# Fitting a minibinder to LL0120

How does a small protein grip helices on which flexible, oily methionines lie among polar glutamines and charged glutamates? It must bury nonpolar surface without leaving polar groups short of partners. That is the problem posed by this site on nucleoid-associated protein LL0120 from Lactococcus lactis subsp. lactis. All structures and binding outcomes here are predicted by computation, and none is measured.

Target sequence: MMNMQSMMKQAQKLQKQMQVSQEEIANTTFVGKSAQDLVTVEFSGDRTLKSLDIKPDVIDPEDPETLQDMVTDAVNDALSQIEKVTEQKLGKFTKGLPF

Starting minibinder, 90 residues: SQAKFEALIVTMYVGAQFLANNTDDKKLKKALKEVVKAFERLVKNNEVTEKKVQKVFKKFKKILDETAKKDAKVRATVRIFQAKIEKVEQ

Co-folded model of the target and the binder:
């Protein structure tokens, strides 16, 4: 049976392992896309936008709402991927917790 | 049970430390560090009882809810800790 100080040391080690995994995610590039790949974004896993590519076909001064919607879709696609990968990679560390 | 009690302590200590290091909200960071310090004080003073741990744990659960609302950056991680807590409490 582990005493309380040993438990807290194990907890601190686990927290540091989680932090390393979080930094790996933060350095990963996630690509989000709109329909038909007309808008593509690249985010780092720390939720920083690295690039935005908009194909000319969607650029219409008389219909700005379509571009706005496609950019929103691409951004949310990338952010959703970051969220899912974070849950997958960091969720594994809950198995390292007692019980 | 003792195993369940120990699981809650470790989950809270890991969760509070990790979130304190990763939230951008200064007020939440301070509150999470206070949870860590409160647990460390209980261990140092040999006061790790169910009653005292539950007091700190109740505060931590409130902070988790606030962090999920205020900091999208760590929301996925908050959900991970909330899910583990729910499993342990069942």
């Amino acid at each position: 049976m582990m005493n309380m100080q040993s438990m807290m040391k194990q907890a601190q080690k686990l927290q540091k392992q989680m932090q390393v995994s979080q930094e790996e995610i933060a350095n990963t590039t996630f690509v989000g896309k709109s329909a038909q790949d007309l808008v593509t974004v690249e985010f780092s896993g720390d939720r920083t936008l690295k690039s935005l590519d908009i194909k000319p076909d969607v650029i219409d001064p008389e219909d700005p709402e379509t571009l706005q919607d496609m950019v929103t879709d691409a951004v949310n696609d990338a952010l959703s991927q970051i969220e899912k990968v974070t849950e997958q990679k960091l969720g594994k560390f809950t198995k390292g917790l007692p019980f | 049970s003792q195993a369940k009690f120990e699981a809650l302590i470790v989950t809270m200590y890991v969760g509070a430390q990790f979130l304190a290091n990763n939230t951008d909200d200064k007020k939440l960071k301070k509150a999470l560090k206070e949870v860590v310090k409160a647990f460390e004080r209980l261990v140092k003073n040999n006061e790790v009882t169910e009653k005292k741990v539950q007091k700190v744990f109740k505060k931590f659960k409130k902070i988790l809810d606030e962090t999920a609302k205020k900091d999208a950056k760590v929301r996925a991680t908050v959900r991970i800790f909330q899910a583990k807590i729910e499993k342990v409490e069942q």

The binder meets the target mainly through its helices 1 and 4. Each mutant is made from the running best, initially the starting design, and compared with it. Mutations are always in the binder, and target residues are marked as such.

## 1. A76V+R79K

In helix 4, A76 rests against target E83 and T86, while R79 forms a salt bridge with that same glutamate. What does A76V+R79K do?

The modelled interaction stays about the same, and the starting design remains the running best. V76 also reaches target E87, but K79 finds no lasting partner. Extra packing may offset the lost salt bridge, or neither may matter much.

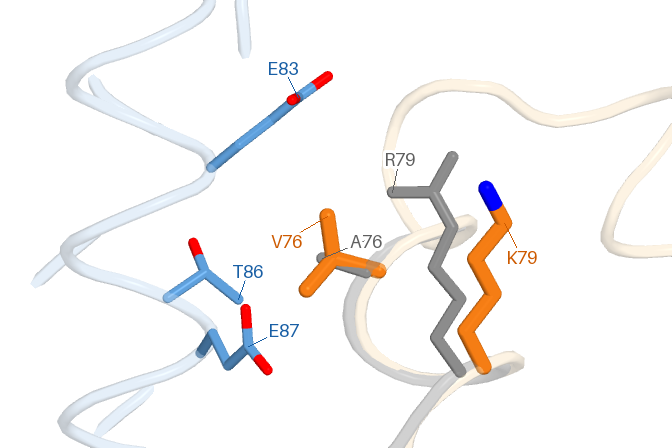
A76V+R79K beside target E83, T86 and E87, with old side chains gray, new ones orange and target residues blue. Throughout, dashed lines are the polar contacts of just the one model drawn; only those that persist from model to model count as bonds in the text.

## 2. E6V+I80Q

E6 in helix 1 touches target M7, and I80 in helix 4 lies across target E87, L90, G91 and T94. How does E6V+I80Q fare?

The modelled interaction gets far weaker. V6 adds target M4, while Q80 keeps only target T94, to which it hydrogen-bonds. Losing nonpolar cover over target L90 and G91 is a plausible cause, though neither mutation is tested alone.

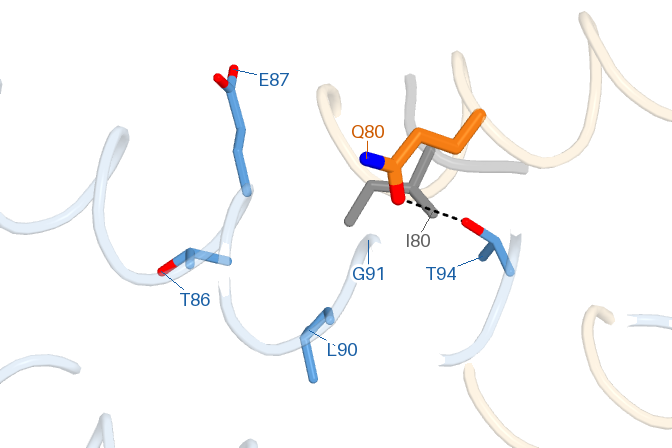
I80Q beside target E87, L90, G91 and T94.

## 3. Y13F+Q17R+F57L

On helix 1, Y13 touches target M8 and Q17 touches target Q15. F57 in helix 3 has no stable target contact. What follows from Y13F+Q17R+F57L?

Little changes in the strength of the modelled interaction, so the mutant is set aside. F13 extends to target A11 and Q12, and R17 reaches target Q12 and hydrogen-bonds to Q15. Contacts with target R47 and E87 disappear elsewhere, perhaps cancelling these gains.

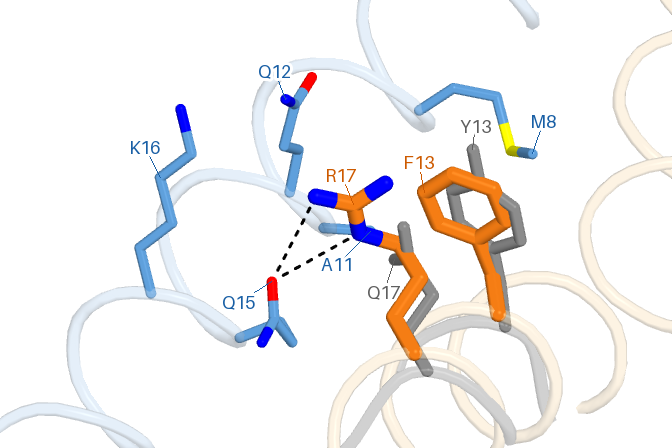
Y13F+Q17R with target M8, A11, Q12 and Q15.

## 4. V10Y+Y13F

V10 in helix 1 nestles among target M7, L97 and P98, a turn away from where Y13 meets target M8. What is the effect of V10Y+Y13F?

The modelled interaction gets slightly weaker. Y10 gains target Q10 and A11 but loses L97, while F13 adds target A11. Tyrosine may be too bulky for the valine's niche, although the pairing leaves this uncertain.

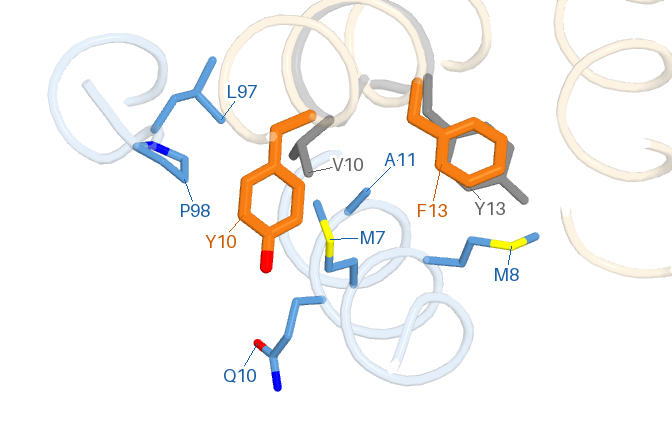
V10Y+Y13F among target M7, M8, Q10, A11, L97 and P98.

## 5. Y13F+F57L+I80L

Y13 touches target M8, F57 has no regular target partner, and I80 spans target E87, L90, G91 and T94. How does Y13F+F57L+I80L compare?

A slightly stronger modelled interaction makes this the running best, with all three mutations carried forward. F13 adds target A11 and Q12, L57 stays out of the interface, and L80 keeps target E87, L90 and G91 but releases T94. Mutant 3 shares the first two mutations, hinting that leucine's shape helps at position 80, but its Q17R clouds the comparison.

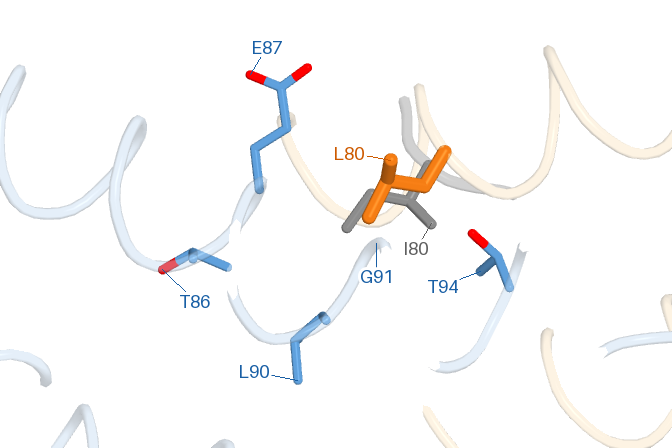
I80L against target E87, L90, G91 and T94.

## 6. V10E+T77L

V10 now contacts target M7 and P98, while T77 in helix 4 only grazes target M18, T86 and L90. What happens with V10E+T77L?

The modelled interaction becomes much weaker. E10 lies against target M7, A11 and L97, and L77 meets target L90. Burying a carboxylate among nonpolar groups is probably costly, since they cannot replace its water, though T77L may contribute.

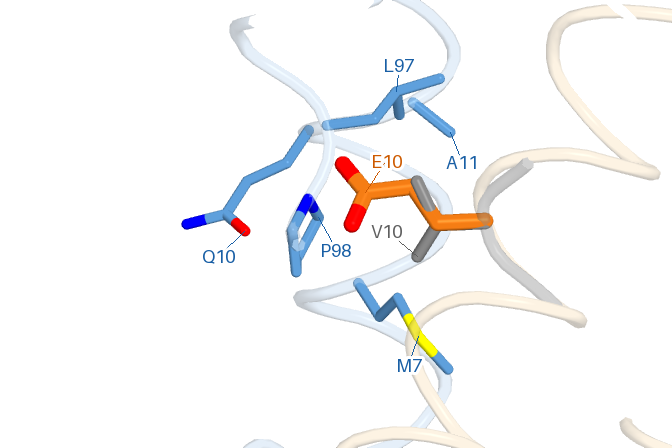
V10E near target M7, A11, L97 and P98.

## 7. V48W+T77W

V48, in a binder loop, touches target M4, and T77 sits at the fringe of target M18, T86 and L90. What does V48W+T77W bring?

The result is a weaker modelled interaction. W48 still touches target M4, while W77 presses against target M18, L90 and F93 and hydrogen-bonds to Q22. Helix 1 changes its contacts with the target's tail, from L97 to F99, so the large rings may shift the binder out of its former fit.

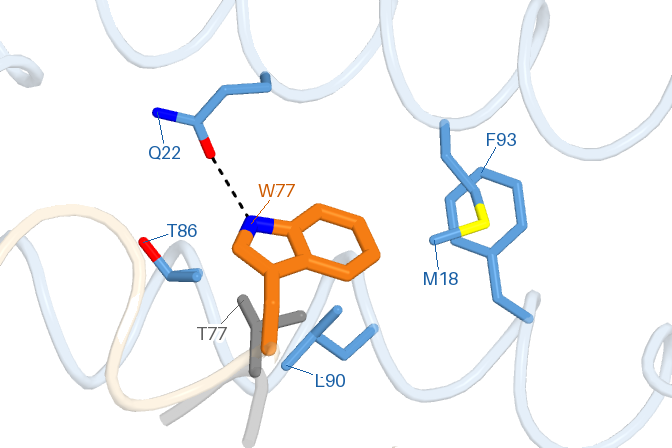
T77W with target M18, Q22, L90 and F93.

## 8. K73G+A76V

K73, in the loop before helix 4, lies against target R47, and A76 now touches target T86. How does K73G+A76V turn out?

The modelled interaction gets stronger, and both mutations join the running best. V76 covers target E83, T86 and E87, G73 hardly reaches target R47, and the salt bridge from binder R79 is lost. Removing a positive charge beside an arginine may help, as may valine's wider reach, but their shares cannot be separated.

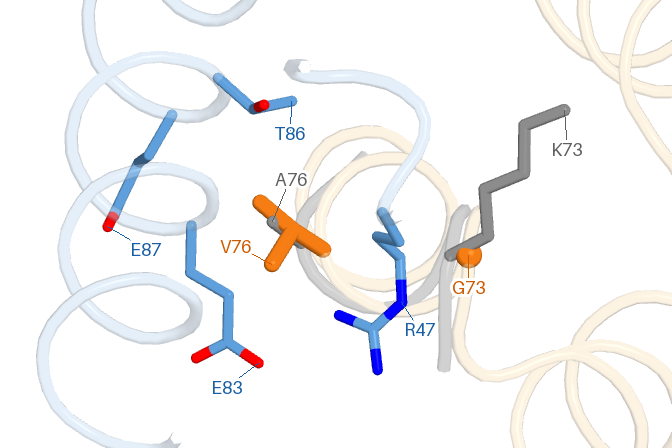
K73G+A76V beside target R47, E83, T86 and E87.

## 9. V14I+F18H

In helix 1, V14 contacts target A11, L14, Q15 and L97, and F18 contacts target M18, Q19, Q22 and L90. Where does V14I+F18H lead?

It weakens the modelled interaction. I14 keeps the same partners, whereas H18 hydrogen-bonds to target Q15 but loses Q19 and L90. The smaller, more polar ring may span the target's helices less well, and isoleucine's added bulk could also count.

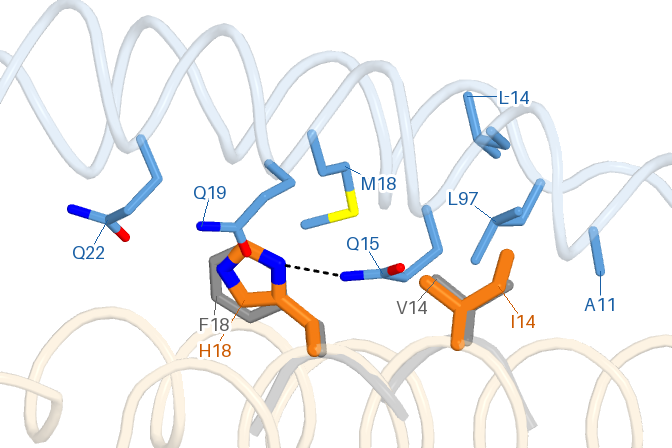
V14I+F18H among target A11, L14, Q15, M18, Q19, Q22 and L97.

## 10. Q17R+K44E

Q17 rests on target Q15, while K44 in helix 2 makes no persistent target contact. What comes of Q17R+K44E?

The modelled interaction holds roughly level, and the running best stands. R17 again adds target Q12 and a hydrogen bond to Q15, while E44 remains unengaged. A hydrogen bond that competes with water may yield little net gain.

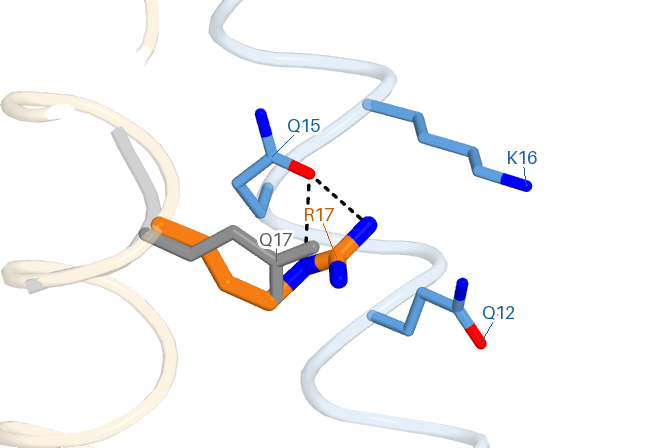
Q17R near target Q12, Q15 and K16.

## 11. F13Y+E50D

F13 covers target M8, A11 and Q12, and E50 in helix 3 lacks a regular target partner. How does F13Y+E50D perform?

There is no appreciable change in the modelled interaction. Y13 keeps those contacts and hydrogen-bonds to target Q12, while D50 stays uninvolved. The position seems to accept either ring, and neither mutation is kept.

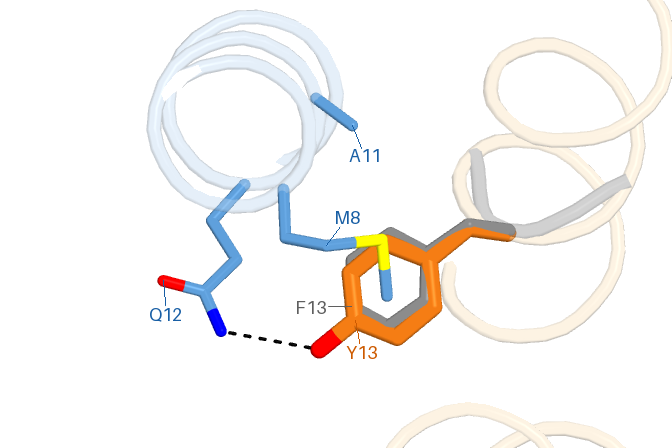
F13Y against target M8, A11 and Q12.

## 12. A7W+F13A+Q17Y

Along helix 1, A7 touches target P98 and F99, F13 covers target M8, A11 and Q12, and Q17 meets target Q15. What does A7W+F13A+Q17Y do?

The modelled interaction ends up about as strong as before, leaving the running best in place. W7 adds target M2, M7 and L97, and A13 retains only target M8. Y17 takes over target A11 and Q12, hydrogen-bonding to the latter. The new rings may compensate for the one removed.

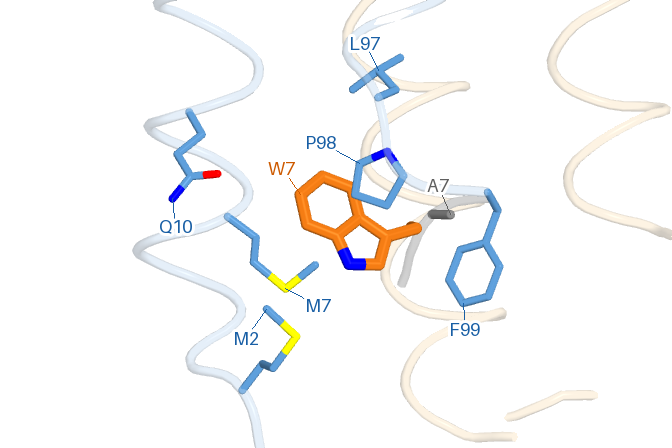
A7W with target M2, M7, L97, P98 and F99.

## 13. F13Y+D24K

F13 still sits on target M8, A11 and Q12, while D24, in a binder loop, has no settled target contact. What results from F13Y+D24K?

The modelled interaction is essentially unchanged, and the mutant is dropped. Y13 hydrogen-bonds to target Q12, and K24 only brushes target D46. Those opposite charges probably meet too loosely to matter.

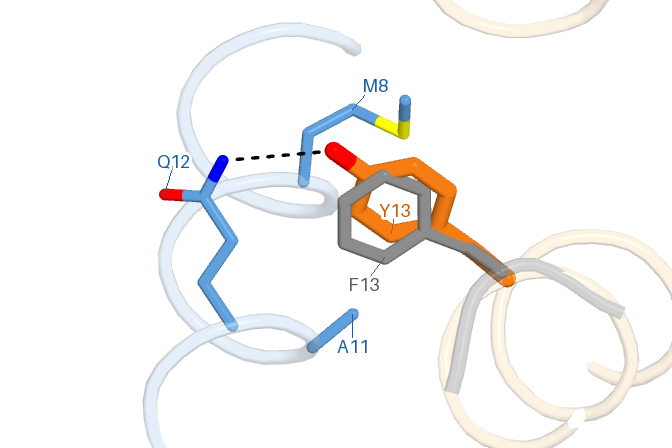
F13Y beside target M8, A11 and Q12.

## 14. V14I+L80I

V14 fits among target A11, L14, Q15 and L97, and L80 lies on target E87, L90 and G91. How does V14I+L80I fare?

These mutations make the modelled interaction far weaker. I14 loses target L14 and Q15, while I80 regains target T94. Both mutants containing V14I fall behind, suggesting limited room at position 14, and undoing I80L may add to the cost. The contacts alone do not explain so large a drop.

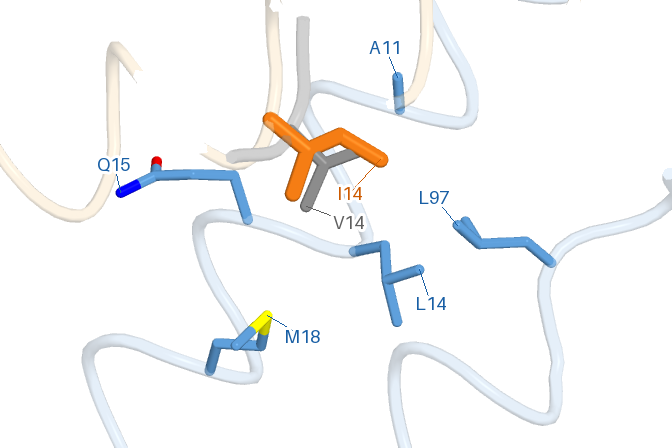
V14I among target A11, L14, Q15, M18 and L97.

## 15. Q17R+F39G

Q17 touches target Q15, and F39 in helix 2 has no sustained contact with the target. What is the effect of Q17R+F39G?

The modelled interaction grows stronger, and this mutant becomes the running best. R17 adds target Q12 and hydrogen-bonds to Q15, while G39 just skims target M8. Arginine makes the same contacts in mutants 3 and 10 without a net gain, which points toward F39G or the combination. Removing the ring might let the binder's helices settle differently, but the contacts do not establish this.

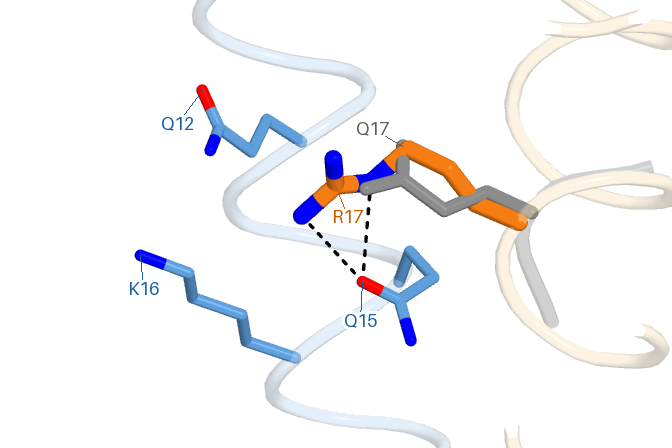
Q17R beside target Q12, Q15 and K16.

## The overall best

Mutant 15 ranks highest, with a far stronger modelled interaction than the start and a confidently predicted interface. It carries Y13F+Q17R+F39G+F57L+K73G+A76V+I80L.

Final sequence: SQAKFEALIVTMFVGARFLANNTDDKKLKKALKEVVKAGERLVKNNEVTEKKVQKVLKKFKKILDETAKKDAGVRVTVRLFQAKIEKVEQ

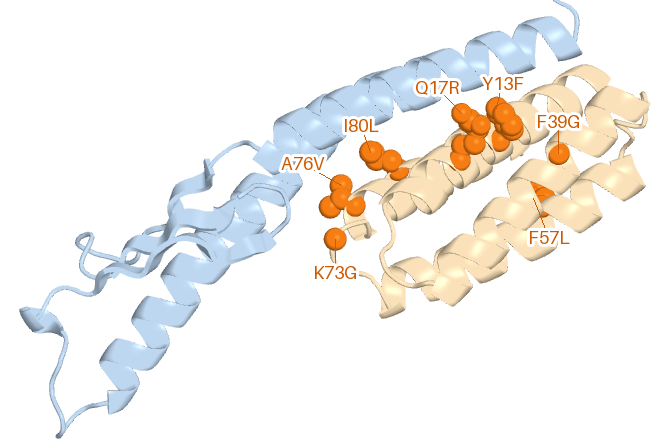
The final complex, with the target pale blue, the binder pale orange and side chains that differ from the start as orange spheres.

## What this target wants

The predictions favor a closely fitted nonpolar face on binder helix 1. Compact V10 sits by target M7 and P98, V14 by target A11 and L97, and aromatic F18 spans target M18 and L90. Binder I9 and V43 cover target M4 and M8. Position 13 accepts phenylalanine or tyrosine, while polar R17 and N22 hydrogen-bond to target Q15 and Q19.

On helix 4, the favored design places L80 over target L90 and G91, V76 by target T86, F81 on target M18 and K84 against target L97. It also has glycines at binder positions 39 and 73, though each arrives alongside another mutation.

With the same caution about paired mutations, the predictions disfavor charge or a large ring at binder position 10, isoleucine at 14, polar replacements at 18 and 80, and tryptophans at 48 and 77 together. Matching size and polarity appears to count for more than adding contacts.